Target, a bacterial DUF5615 domain-containing protein: MRLFIDECLSPTFARQLAELGHDAIHPLHGGRRGQLDHTVKDACIAEDRVIVTENVGDFKALLGKEPIHPGLIALPQTGRVQGWALILAALAFLERQGRDPMDALVNHCLEFDETGKPRLHPLFAPD

Starting design, a 90-residue minibinder: DKEKEERAEELRKRAVRLLKIVGEHDPELYKIASILVEIVEEPKGGEAEERAKRVIKEAENAAKNGFLKLVVRGMKPVVEEFFSVLKEMQ

The predicted pose of the binder on its target:
């Protein structure tokens, strides 16, 4: 997958995802430190990158106004160990959808319910 | 079945909208992808879905940047659901 790891998340997630064969970047390692959420959104749309974030409300609002976007993986605010476990659970869930994970996320948001189960739902500007 | 007809029309319009975005950004890619409009407006026979999938794959391979690849990939689930709805109407 092609992933953008939000600034508030551990930069080690991008390295760990790269070790698993994903194209993942973090602002600290890509020279994008301190970018506004709108700038991050525009760059990810232009580059076809899924956004991984704990800042769920802001990115839902931004992506909900777009006619098309690569998708959002919304993490609950947790520590680094639990955050990594949730990323792995999201990837495993997407692999089980019977299509390419990137195709499954177009105009969608992946979240976790109170029991820790992943849920995928539409997110985009209506026509 | 009126609900299914309305859903199919929504999905057709969505596919056309995504193709217009392609045309605004890359007219040469639009030439490849525009065959999809003909397919979704007259989805004849059992081969229509396979033709649509081939057009999308060709357009995806021809797309030259991340944004165009995203727009073309976004057509896949729309077309899949469109043909799924049509099958339920039979």
């Amino acid at each position: 997958m092609r992933l953008f790891i939000d600034e508030c998340l551990s930069p080690t997630f991008a390295r760990q995802l790269a070790e698993l064969g994903h194209d993942a970047i973090h602002p600290l390692h890509g020279g994008r430190r301190g970018q506004l959420d709108h700038t991050v959104k525009d760059a990810c749309i232009a580059e076809d990158r899924v956004i991984v974030t704990e800042n769920v409300g802001d990115f839902k609002a931004l992506l909900g106004k777009e006619p098309i976007h690569p998708g959002l993986i919304a993490l609950p605010q947790t520590g680094r160990v639990q955050g990594w476990a949730l990323i792995l659970a999201a990837l495993a869930f997407l692999e089980r959808q019977g299509r390419d994970p990137m195709d499954a996320l177009v105009n969608h948001c992946l979240e976790f319910d109170e029991t820790g189960k992943p849920r995928l739902h539409p997110l985009f500007a209506p026509d | 079945d009126k609900e299914k007809e309305e859903r199919a029309e929504e999905l057709r319009k969505r596919a056309v909208r995504l193709l217009k975005i392609v045309g605004e950004h890359d007219p040469e890619l639009y030439k490849i992808a525009s065959i999809l409009v003909e397919i979704v407006e007259e989805p004849k026979g059992g081969e229509a879905e396979e033709r649509a999938k081939r057009v999308i794959k060709e357009a995806e391979n021809a797309a030259k940047n991340g944004f165009l690849k995203l727009v073309v990939r976004g057509m896949k689930p729309v077309v899949e659901e469109f043909f799924s709805v049509l099958k339920e109407m039979q």

The site took in the target's Ile45 to Asp48 at the end of a helix, its Pro67 to Pro70 loop, a patch from Arg99 to Asn107, and its tail from Phe124 to Asp127. Binder helix 4 supplied most of the starting contacts, with Phe67, Leu70 and Val71 against largely nonpolar groups and Arg73, Lys76 and Glu80 in salt bridges. Binder helix 1 reached the loop and the tail. All structures and binding outcomes here were computed, and none was measured.

The first variant carried P77N, in helix 4, and predicted binding got much better. The proline had only grazed the target's Arg99, whereas asparagine hydrogen-bonded to that residue and to the backbone of the target's Asp103. Those bonds, and perhaps the removal of a proline from a helix, seem to have outweighed several losses, including the salt bridge from binder Glu80 to Arg99. This variant became the current lead.

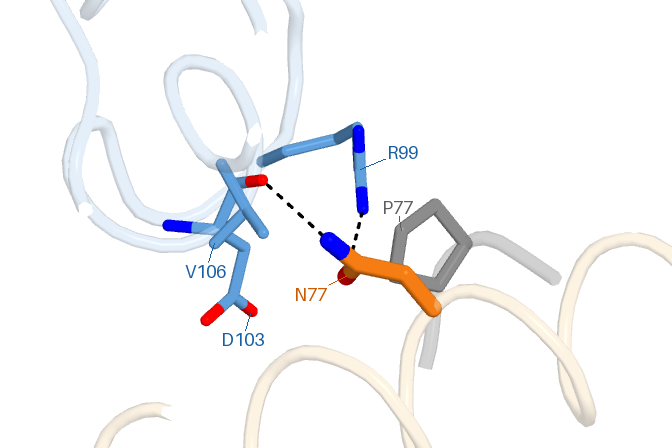
P77N beside target Arg99, Asp103 and Val106, with the old side chain in gray, the new one in orange and target residues in blue. These views use one predicted model apiece and draw its polar contacts as dashes; the description keeps to bonds found in a majority of the models.

For V85T, further along helix 4, predicted binding moved neither up nor down. Neither valine nor threonine made lasting contact with the target, so the added hydroxyl had no partner there. The edit was not kept.

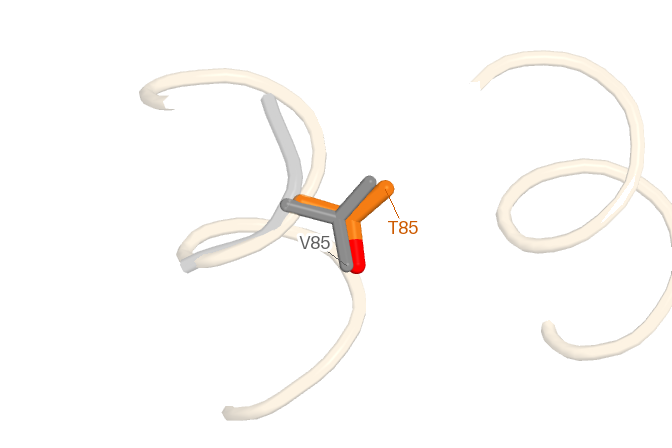
V85T, with no target residue near enough to draw.

The combination of R17N, F67L, K76L and N77R hurt predicted binding badly. Binder position 17 lost the target's Asp127, position 67 lost Ile45, and position 76 gave up its salt bridge to Asp103. The new Arg77 hydrogen-bonded to the target's backbone and to His108, but it also put a positive charge beside Arg99. Any of these changes could have contributed, and the current lead stayed.

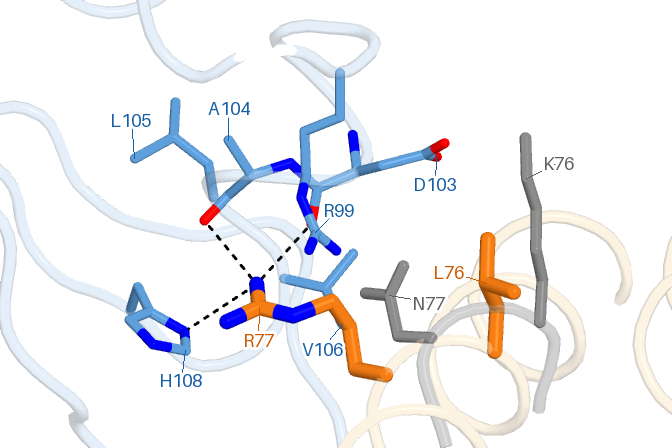
N77R and K76L near target Arg99, Asp103, Ala104 and His108.

R17N, R73H, G74I and N77V together gave a much worse predicted binder, with no reliable placement on the target. In the current lead, binder Arg73 had formed salt bridges to the target's Asp48 and Asp103, which the shorter, mostly neutral histidine would struggle to copy. Valine could not repeat the hydrogen bonds of Asn77 either. This variant alone could not apportion blame among the four edits.

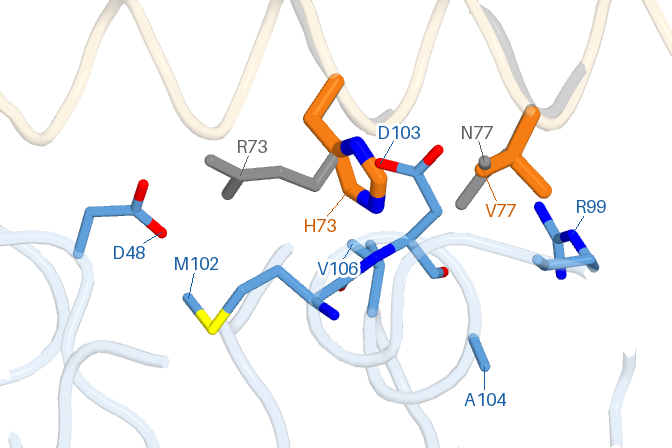
R73H and N77V overlaid on the earlier pose, near target Asp48, Arg99, Met102 and Asp103.

When it came to G74I by itself, predicted binding got far worse, again without a trustworthy pose. Binder Gly74, in helix 4, had sat just within reach of the target's Ile68 and Val106. Those nonpolar neighbors might seem to invite isoleucine, but there was probably no room for it. This edit would have been enough to account for the previous result.

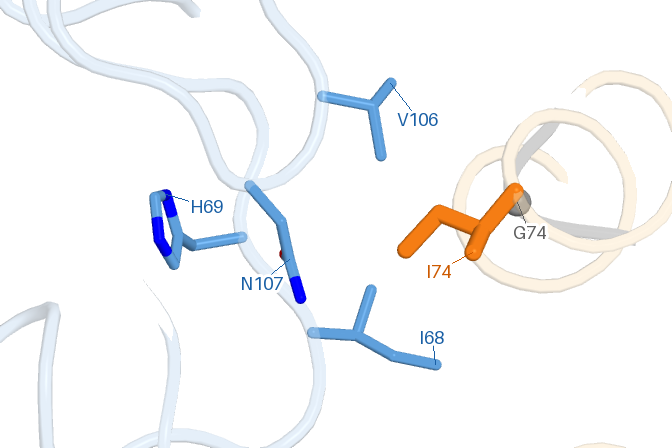
G74I among target Ile68, His69, Val106 and Asn107.

With R73I, predicted binding went sharply downward. The binder's arginine had paired with the target's Asp48 and Asp103 while lying against Met102 and Val106. Isoleucine kept only a contact with Asp103, and nearby binder residues lost some packing too. This acidic spot apparently called for a long, positively charged side chain.

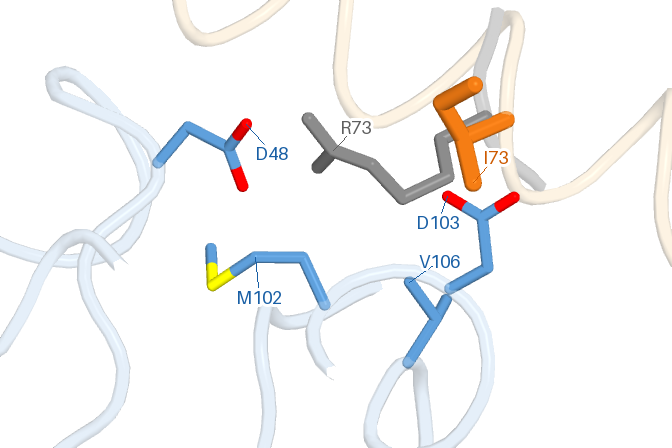
R73I with target Asp48, Met102, Asp103 and Val106.

The E80D change was neutral for predicted binding and was not carried forward. In the current lead, binder Glu80 only brushed the target's Arg99, so the shorter aspartate had little to lose by falling out of reach.

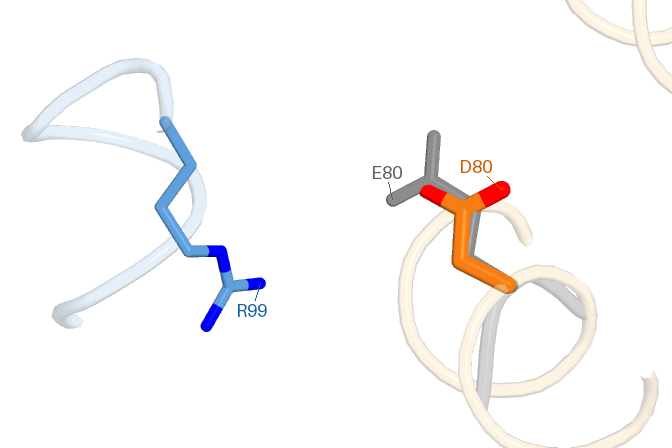
E80D near target Arg99.

L70A made a far worse predicted binder, one that could not be docked with any certainty. Binder Leu70 had nestled among the target's Ile45, Asp48, Ile68, His69, Pro70 and Val106. Trimming it to a methyl group presumably left a cavity at the heart of the interface.

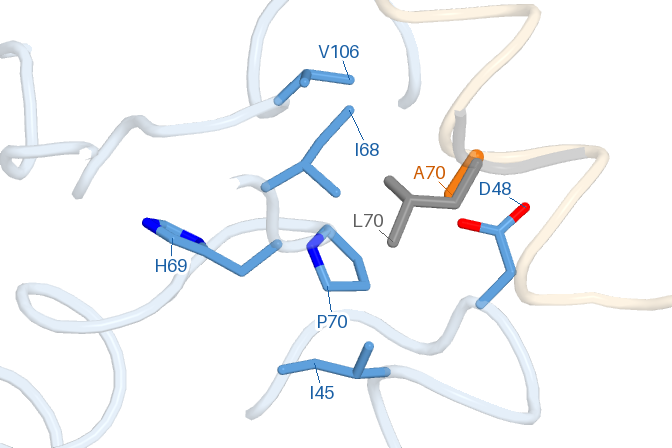
L70A overlaid on the earlier pose, among target Ile45, Asp48, Ile68, His69, Pro70 and Val106.

As for G66R, in helix 4, predicted binding got better. Glycine had hovered near the target's Ile45 to Asp48, while arginine lay against Glu47 and Arg2. The added surface and the acidic neighborhood probably compensated for the like charge of Arg2. Binder Arg14 and Leu18 also regained contact with the target's Phe124 and Ile68, respectively, though Lys76 and Asn77 no longer rested against its Asp103. This became the current lead, carrying P77N and G66R.

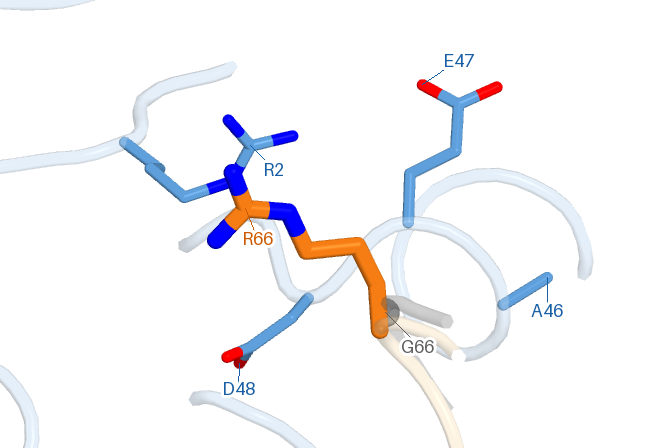
G66R with target Arg2, Ala46, Glu47 and Asp48.

For R14Y, R66H, R73A and N77D together, the predicted direction was steeply downward, and no dependable pose emerged. The set removed binder arginines that had faced the target's Phe124, Glu47 and Asp48, and placed an acid where Asn77 had bonded to the backbone of Asp103. Given R73I, the loss of Arg73 was a likely contributor, although it was not isolated here.

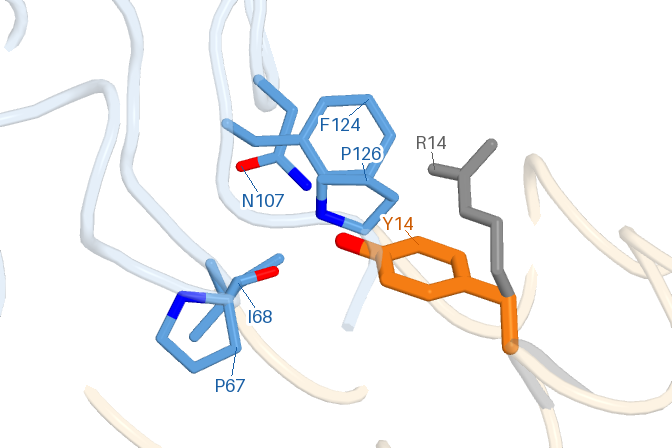
R14Y overlaid on the earlier pose, near target Pro67, Ile68, Phe124 and Pro126.

The combined E6K, K13I, L18F and E42N change helped predicted binding. In binder helix 1, Ile13 reached the target's Asp127, with which lysine had made no regular contact, and Phe18 took over from leucine against Ile68. Binder Val71 also settled against Ile68. Position 6 and loop position 42 stayed clear of the target before and after. Fuller packing was a plausible explanation, but no single edit could be credited. All four joined the current lead.

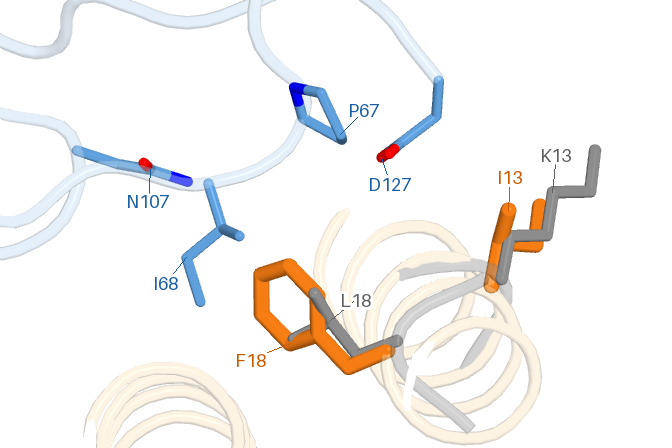
L18F and K13I with target Pro67, Ile68, Asn107 and Asp127.

F67L gave a much worse predicted binder. Binder Phe67 had covered the target's Ile45 and Ala46 and shared a backbone hydrogen bond with Ala46. Leucine scarcely reached either residue, and binder Arg17 lost its bond to the backbone of the target's Ala125. Being hydrophobic was apparently not enough without the ring's size and shape.

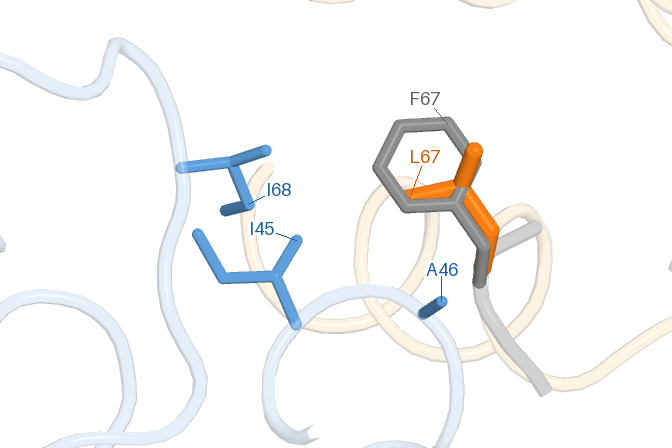
F67L beside target Ile45, Ala46 and Ile68.

When it came to F67N, predicted binding also got far worse, this time with no credible pose. A small polar amide was presumably a poor replacement for a ring against the nonpolar side chains of the target's Ile45 and Ala46.

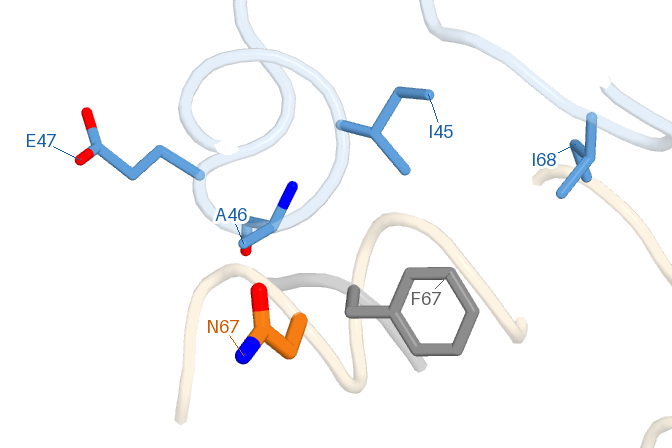
F67N overlaid on the earlier pose, near target Ile45, Ala46, Glu47 and Ile68.

With R17L, F18Y, R73K and N77Y, predicted binding fell a long way and the placement became unreliable. Binder Arg17 had held the target's tail through a salt bridge to Asp127 and hydrogen bonds to the backbone of Ala125 and Pro126, none of which a leucine side chain can form. Tyrosine added a hydroxyl at 18 and bulk at 77. Lysine kept the charge at 73, but with the other edits present, its adequacy remained unknown.

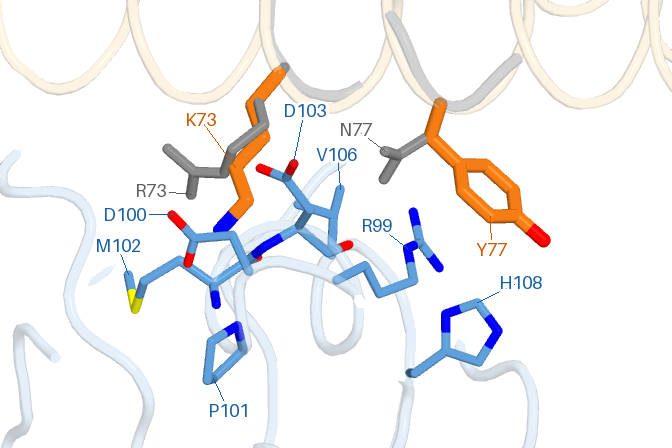
R73K and N77Y overlaid on the earlier pose, near target Arg99, Met102, Asp103 and Val106.

The R14W, R66I, L70M and K76M change hurt predicted binding severely, leaving no convincing pose. It stripped the charges from binder Arg14 and Lys76, the salt-bridge partners of the target's Asp127 and Asp103, and from Arg66 beside Glu47. It also reshaped the central Leu70. Trading charge for hydrophobic surface probably suited these acidic edges poorly, though the effects could not be separated.

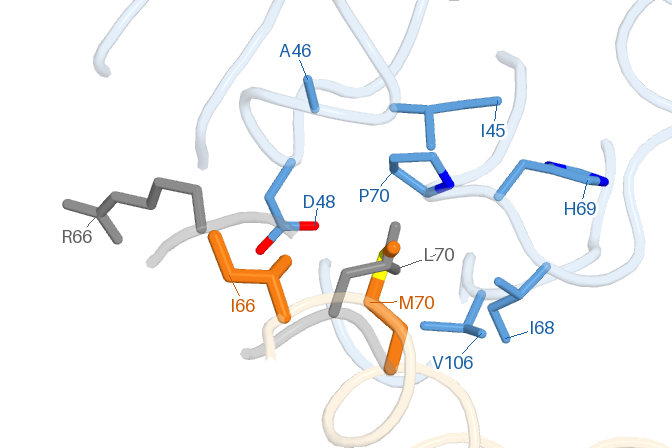
L70M and R66I with target Ile45, Ala46, Asp48, Ile68, Pro70 and Val106.

G74K produced a far worse predicted binder that lacked a well-defined pose. A flexible, charged side chain fared no better than isoleucine had beside the target's Ile68 and Val106, which pointed to a shortage of space.

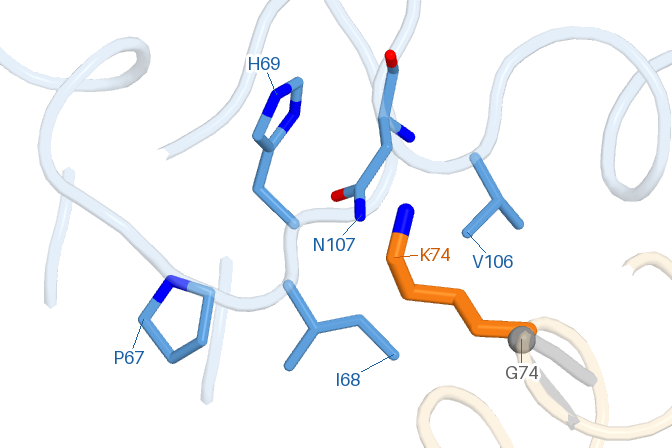
G74K overlaid on the earlier pose, near target Pro67, Ile68, His69, Val106 and Asn107.

The best design overall carried E6K, K13I, L18F, E42N, G66R and P77N. Its modelled interface was a confident one, and it was predicted to bind far better than the start.

Final design: DKEKEKRAEELRIRAVRFLKIVGEHDPELYKIASILVEIVENPKGGEAEERAKRVIKEAENAAKNRFLKLVVRGMKNVVEEFFSVLKEMQ

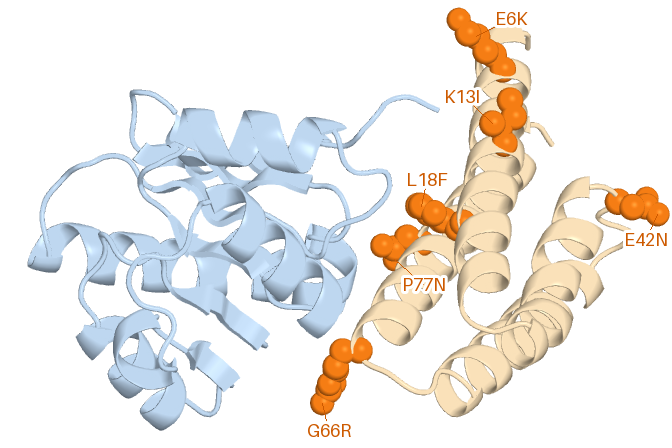
The final complex, with the target in pale blue, the binder in pale orange and side chains that differ from the start as orange spheres.

For this target, the predictions favored a closely fitted core on binder helix 4: phenylalanine at 67 over the target's Ile45 and Ala46, leucine at 70 against its Ile68 to Pro70 and Val106, and glycine at 74. Around that core they favored arginine at 73 for the target's Asp48 and Asp103, arginine at 66 beside its Glu47, and asparagine at 77 for its Arg99 and the Asp103 backbone. Support was less direct for binder Lys76 facing Asp103, Arg14 and Arg17 holding the target's tail, and Ile13 and Phe18 adding packing, since these were only ever changed in groups. Conservative swaps at binder positions 80 and 85 made little difference. The predictions argued most clearly against shrinking Phe67 or Leu70, adding a bulky side chain at 74, and removing the long, charged side chain at 73.